Point mutations in a nanobody against a likely mitochondrial ribosomal protein

The target was a likely mitochondrial ribosomal protein from Ustilaginaceae, or possibly one domain of it.

Target sequence: MVIQTIEGIVTKAGVMAKTVTVTVERRLLHPKLLKPYIRHKKYLVHDEGNSLSVGDKIIAEACRPLSARKRFTLSDKIGTKQEAQARRAKAESFMSAEDKEKIRIEQLVKDETAKRAGGSGSR

Starting nanobody, numbered sequentially along the chain: EVQLVESGGGLVQPGGSLRLSCAASGFSDETYTIIGWVRRAPGKGEELVARILVRLGRTSYADSVKGRFTISADISKNTAYLQMNSLRVEDTAVYYCARVDYDPYYKSPLDLYWGQGTLVTVSS

Predicted complex (target, then binder):
């Protein structure tokens, strides 16, 4: 699949120089049920100026491979950090710290179960 | 684009019941979805009345509705429900379905989605 641009939210920054992780919502159609469903996909995006922070909404464009996994570069910043922080804060009001802890525990159990099952259910 | 479609609103007498539905466009295997019901009444701000962390079945309710409202979800139908019992005049509001997806590896919500709302009127 050829992707000329992607639009998403920076979900990881500051780990590698000039690189952010951008999470992109993918709208898909279930082939048998013909019902829409949503997936989130993560892309490494080149940020030459180290200008991006977690929460920024951006457009990235495909570029020549800059590394094995980095094939996109920052094209435009379409939401400020302040605007993104306000939206994130409202979204976080739907969650409690206990919810996040229970999710963390459930994810650990799933990871252990997948290891014991020989990887057949890993995703 | 995520789509949320509310239904089930209407006119009901005090003490009556209604069941609201929120049909979502799908639940992700890689994130954790929270569905919430938010209401707005004239002269009052927004109130998150109930929410459910779908895959874990974890729920919470506003004090104003505890014991009267129950939130649930049917993952196979991509639908969340709000059962509203013992309705009171002060429950009159537009009820909005909201959705938040949480990514456990990045420990943050990705975005917040809203439906168009469904009117609930509690009146004699």
């Amino acid at each position: 699949m050829v992707i000329q641009t992607i639009e998403g939210i920076v979900t990881k920054a500051g780990v590698m120089a000039k690189t952010v992780t951008v999470t992109v919502e993918r709208r898909l159609l279930h082939p048998k049920l013909l019902k829409p469903y949503i997936r989130h996909k993560k892309y490494l995006v080149h940020d030459e100026g180290n200008s991006l922070s977690v929460g920024d909404k951006i457009i990235a464009e495909a570029c020549r491979p800059l590394s094995a996994r980095k094939r996109f570069t920052l094209s435009d910043k379409i939401g400020t950090k302040q605007e993104a922080q306000a939206r994130r804060a409202k979204a976080e009001s739907f969650m409690s710290a206990e919810d996040k802890e229970k999710i963390r525990i459930e994810q650990l159990v799933k990871d252990e179960t997948a290891k014991r099952a020989g990887g057949s259910g890993s995703r | 684009e995520v789509q949320l479609v509310e239904s089930g609103g209407g006119l009901v007498q005090p003490g009556g019941s209604l069941r609201l539905s929120c049909a979502a466009s799908g639940f992700s295997d890689e994130t954790y979805t929270i569905i919430g019901w938010v209401r707005r009444a004239p002269g009052k701000g927004e109130e998150l009345v109930a929410r459910i962390l779908v895959r874990l079945g974890r729920t919470s309710y506003a004090d104003s509705v505890k014991g009267r409202f129950t939130i649930s979800a049917d993952i196979s139908k991509n639908t969340a429900y709000l059962q509203m019992n013992s309705l009171r005049v002060e429950d009159t509001a537009v009820y909005y379905c909201a959705r938040v997806d949480y990514d456990p590896y990045y420990k943050s919500p990705l975005d917040l989605y809203w439906g168009q709302g469904t009117l609930v009127t509690v009146s004699s």

All structures and binding outcomes were predicted by computation, and none was measured.

The first mutant, p.Ser28Lys in CDR1, was expected to bind about as well as the starting nanobody. Ser28 had only grazed target Ile38, Arg39 and His40, and the lysine found no lasting partner. The nanobody moved, and its Tyr106 and Leu110 lost some contacts at no evident cost. The starting nanobody remained the parent sequence.

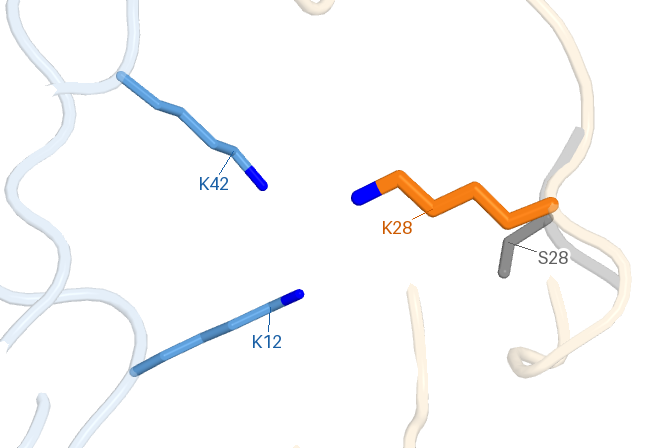
Binder p.Ser28Lys with the parent overlaid on the new pose, showing the old side chain in gray, the new one in orange and target Lys12 and Lys42 in blue. Throughout, dashed lines are the polar contacts of just the one model drawn; the text follows the consensus of the predictions, so the two can differ.

In CDR3, p.Arg99Met left predicted binding essentially unchanged and was not kept. Arg99 had brushed target Ile38 and the methionine made no consistent contact, suggesting that the charge contributed little in this background.

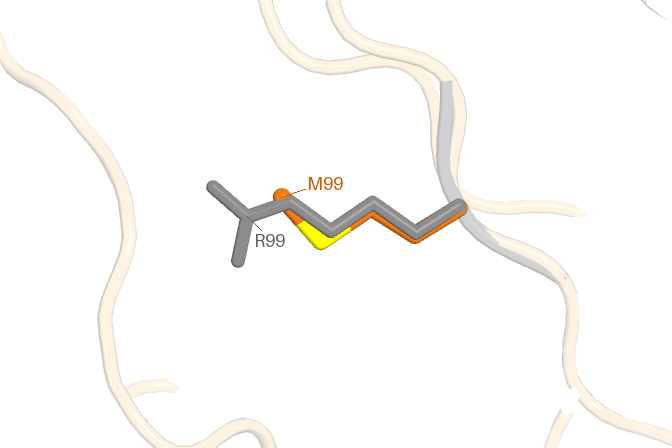
Binder p.Arg99Met, with the parent overlaid on the new pose.

The CDR1 mutant p.Tyr32Lys was expected to be a weaker binder and was discarded. Tyr32 had rested against Ile103 and Glu106 on a target helix and hydrogen-bonded to the glutamate. The mutant could not be placed reliably, so loss of this aromatic packing was only a plausible explanation.

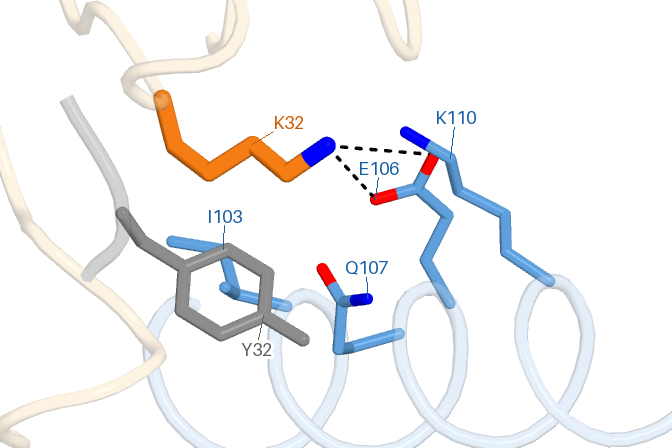
Binder p.Tyr32Lys with target Ile103, Glu106, Gln107 and Lys110.

With p.Leu110His in CDR3, the nanobody was expected to be neither a stronger nor a weaker binder. Leu110 had covered Thr23 and His40 on the target's strands, whereas histidine held no stable contact. In the altered pose, binder Tyr106 also left target Thr11 and Lys42. The parent sequence was retained.

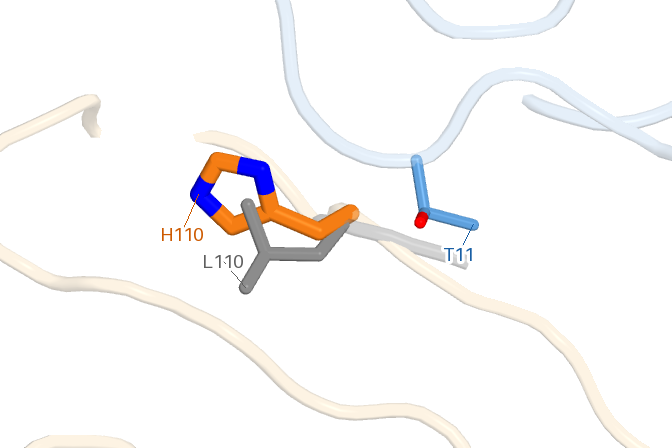
Binder p.Leu110His with target Thr11, the parent overlaid on the new pose.

At the same position, p.Leu110Tyr gave a comparable predicted binder and was not adopted. Tyrosine did not take over the leucine's contacts. The nanobody moved, losing the same Tyr106 contacts and the salt bridge from its Asp111 to target Arg87. The contacts did not explain why these losses were tolerated.

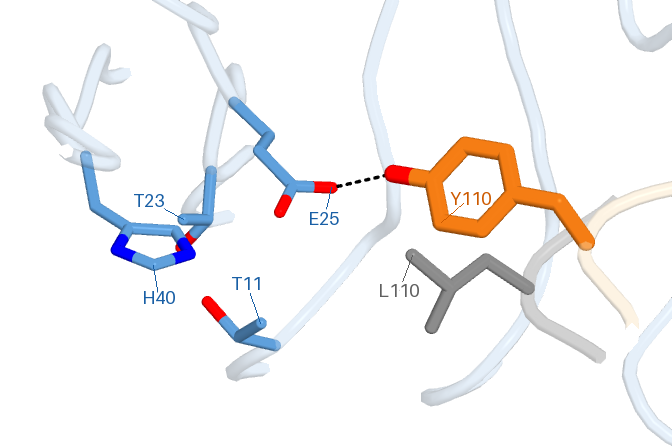
Binder p.Leu110Tyr with target Thr11, Thr23, Glu25 and His40.

The CDR3 mutant p.Tyr113Ser was expected to match the parent sequence and was set aside. The short serine gave up the tyrosine's hydrogen bond to target Glu25, and binder Tyr106 lost touch with target Thr11. Neither interaction appeared essential.

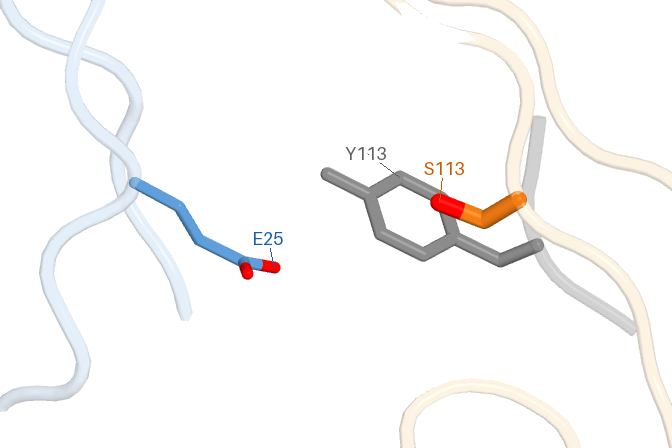
Binder p.Tyr113Ser with target Glu25.

In CDR2, p.Arg58Thr was expected to give a stronger binder. Arg58 had formed salt bridges with target Glu98 and Asp99 and lain against target Glu98 and Lys102. Threonine kept only the packing with Glu98, while binder Ser108 gained a hydrogen bond to target Arg88. Exposed salt bridges often contribute little, and removing a flexible, positive side chain beside the target lysine may have outweighed their loss. This mutant became the parent sequence.

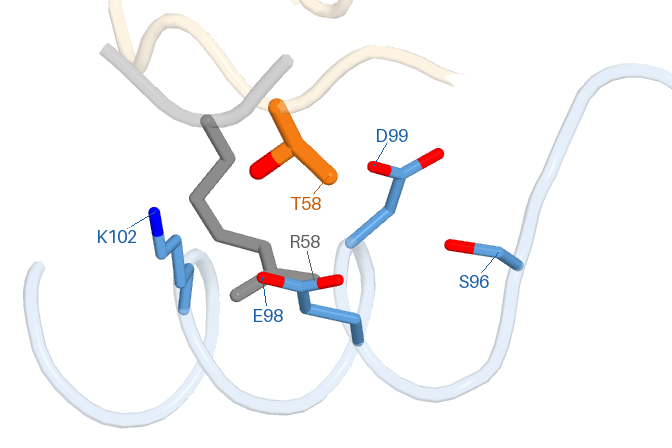
Binder p.Arg58Thr with target Ser96, Glu98, Asp99 and Lys102.

On that background, p.Ser28Ile in CDR1 was expected to be a weaker binder and was dropped. Ser28 now lay against target Ile38 and hydrogen-bonded to its backbone, but isoleucine scarcely reached it. Binder Phe27 and Glu30 lost their hydrogen bonds to the backbone of target Ile38 and His40, respectively. A branched side chain without a hydroxyl probably disturbed the loop's fit along this strand.

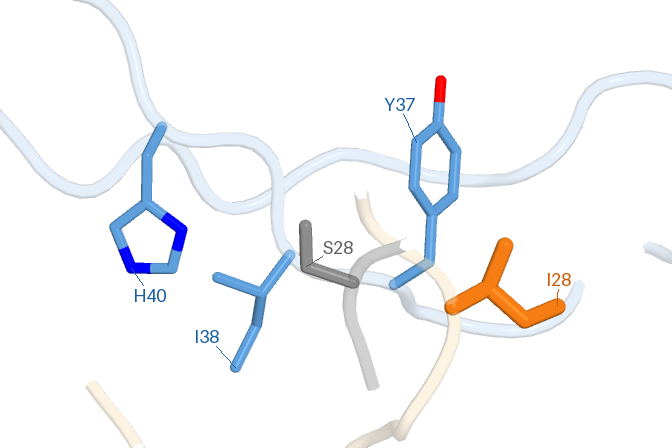
Binder p.Ser28Ile with target Tyr37, Ile38 and His40.

The mutation p.Tyr32Arg in CDR1 produced a far weaker predicted binder and was rejected. In the parent sequence, Tyr32 contacted target Ile103 and Glu106 and hydrogen-bonded to target Glu106 and Gln107. As with lysine, no dependable pose emerged. A positive charge seemed a poor substitute for the ring and hydroxyl, despite the nearby glutamate.

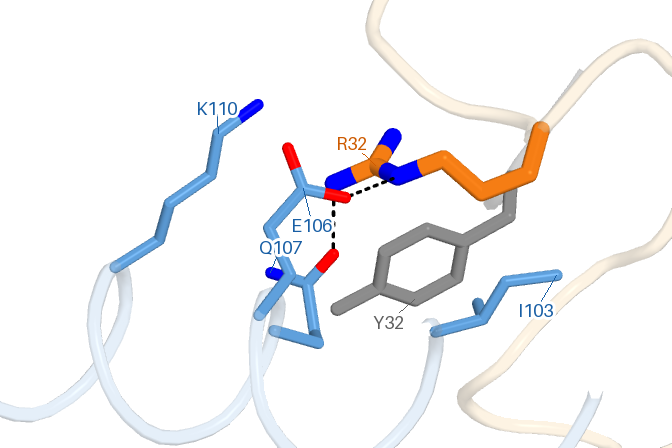
Binder p.Tyr32Arg with target Ile103, Glu106, Gln107 and Lys110.

The CDR1 mutant p.Glu30Asp was expected to be a far stronger binder. Aspartate preserved the glutamate's packing and salt bridge with target Arg39 and its hydrogen bond to the backbone of target His40, and added packing and a further hydrogen bond with that histidine. Binder Asp29 gained a backbone hydrogen bond with target Ile38 and contacts with target Tyr37 and Arg39. Shortening the side chain by one methylene apparently drew the loop closer to the strand without sacrificing charge. The mutation joined p.Arg58Thr in the parent sequence.

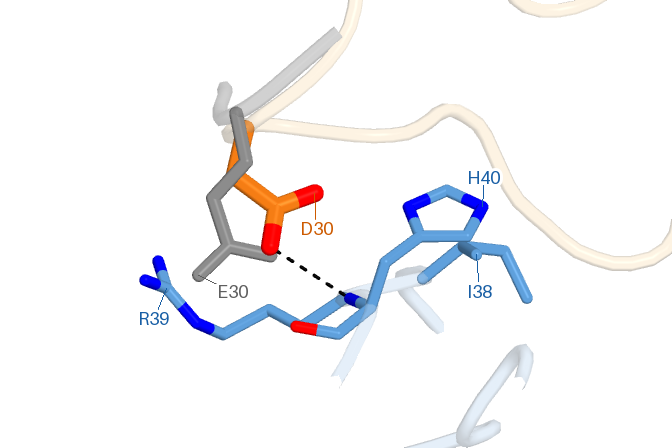
Binder p.Glu30Asp with target Ile38, Arg39 and His40.

With p.Ser28Arg in CDR1, a much weaker binder was expected, and the parent sequence stood. Arginine lost the serine's contact with target Ile38, the nanobody was displaced, and its Phe27 and Asp29 no longer paired with the target backbone. Lysine had been tolerated when position 28 was only loosely engaged, so a long side chain probably became costly once the loop fitted closely.

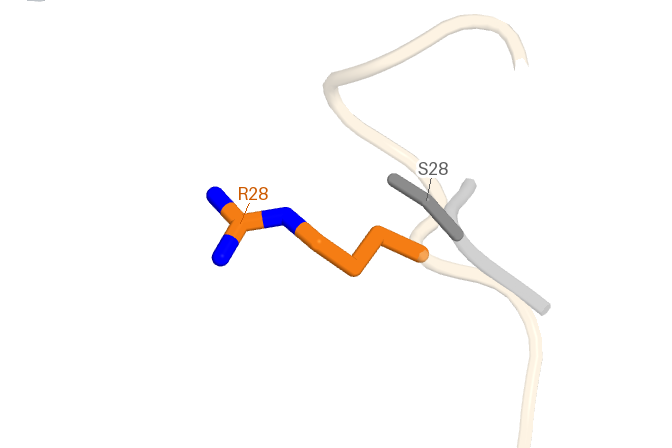
Binder p.Ser28Arg, with the parent overlaid on the new pose.

At the base of CDR3, p.Ala98Glu was expected to be a far weaker binder and was not kept. Glutamate retained the alanine's contact with target Phe94 and added a salt bridge to target Lys90. However, the nanobody reoriented, and CDR1 lost contacts with target Tyr37 and Ile38. A larger, charged residue probably could not fit this hydrophobic site in the original pose.

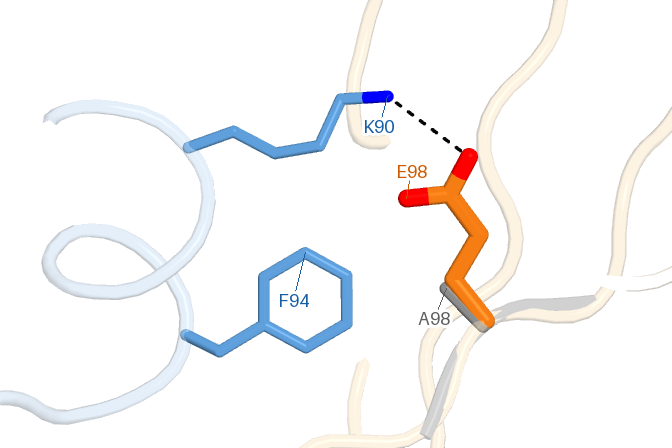
Binder p.Ala98Glu with target Lys90 and Phe94, the parent overlaid on the new pose.

The CDR3 mutation p.Asp103Trp greatly weakened predicted binding and was discarded. Asp103 had formed a salt bridge with target Lys42, whereas the bulky, neutral tryptophan only skimmed target Arg27. CDR1 again lost strand contacts in a changed pose. Either the missing charge or the added bulk could have been responsible.

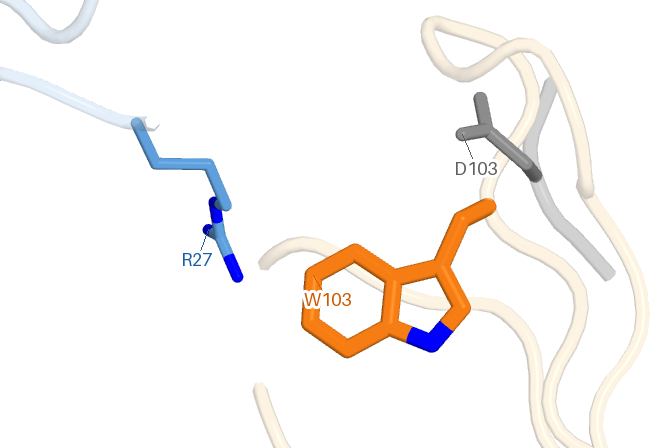
Binder p.Asp103Trp with target Arg27, the parent overlaid on the new pose.

Also in CDR3, p.Pro109Phe was expected to be a stronger binder. Proline had touched Arg88 and Ala91 on a target helix; phenylalanine lay across target Ala91, Glu92 and Met95, probably burying more nonpolar surface. Binder Asp101 lost contact with target His40 but also moved clear of target Glu25, which may have relieved charge repulsion. The mutation was added to the parent sequence.

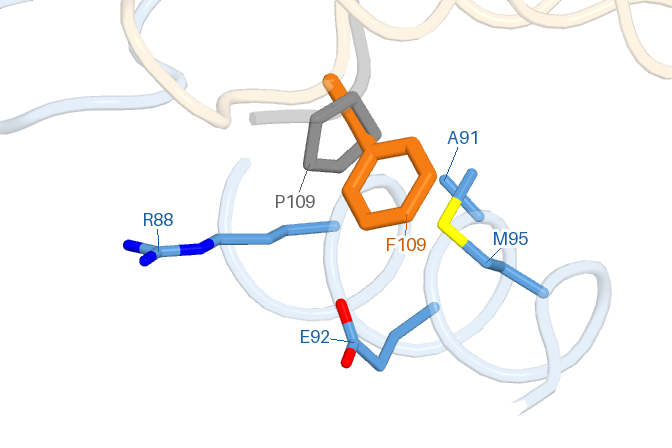
Binder p.Pro109Phe with target Arg88, Ala91, Glu92 and Met95.

For p.Asp30Tyr in CDR1, the prediction was a far weaker binder, and aspartate was retained. Its salt bridge and hydrogen bonds with target Arg39 and His40 gave way to a tyrosine contact with target Lys35. The repositioned nanobody also lost the contacts of its Phe27 and Ser28 with target Ile38, consistent with a site suited to a short acid.

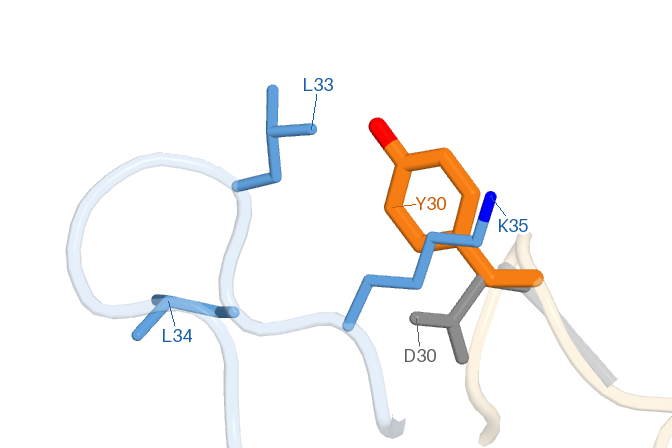
Binder p.Asp30Tyr with target Leu33, Leu34 and Lys35, the parent overlaid on the new pose.

The CDR3 mutant p.Tyr106Arg was expected to be a much weaker binder and was rejected. Tyr106 had nestled among target Thr11, Lys12, Thr21 and Lys42, where the lysines would probably repel another positive charge. Arginine instead formed a salt bridge with target Glu25, close to the like charge of target Arg27, in a different pose that cost CDR1 contacts with target Ile38.

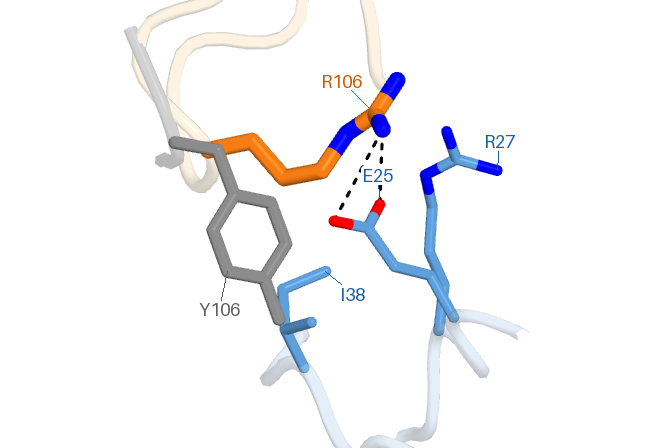
Binder p.Tyr106Arg with target Glu25, Arg27 and Ile38, the parent overlaid on the new pose.

The best design combined p.Glu30Asp, p.Arg58Thr and p.Pro109Phe. Its interface was modelled with confidence, and it was expected to be a far stronger binder than the starting nanobody.

Final sequence: EVQLVESGGGLVQPGGSLRLSCAASGFSDDTYTIIGWVRRAPGKGEELVARILVRLGTTSYADSVKGRFTISADISKNTAYLQMNSLRVEDTAVYYCARVDYDPYYKSFLDLYWGQGTLVTVSS

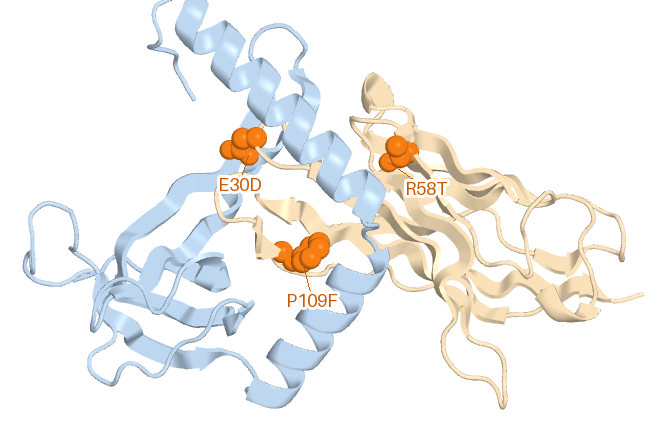
The final complex, with the target in pale blue, the binder in pale orange and binder Asp30, Thr58 and Phe109 as orange spheres.

Overall, the predictions favored a binder that engaged both the target's strands and its helices. Along target Tyr37 to His40, they favored backbone pairing by binder Phe27 and Asp29, a small hydroxyl side chain at position 28 and a short acid at position 30. Around target Lys42, they favored an acid at binder position 103 and an aromatic ring at 106. On the helices, the preferred binder residues were tyrosine at 32 against target Ile103 and Glu106, compact threonine at 58, small nonpolar alanine at 98 against target Phe94, and phenylalanine at 109 reaching target Met95. Binder positions 99, 110 and 113 tolerated the mutations tried in the starting background.

The predictions argued against positive charge at binder positions 32 and 106, bulk at 30 and 103, glutamate at 98, and larger residues at 28 once CDR1 lay close to the strand. In these models, a new salt bridge did not compensate for disrupting that backbone pairing.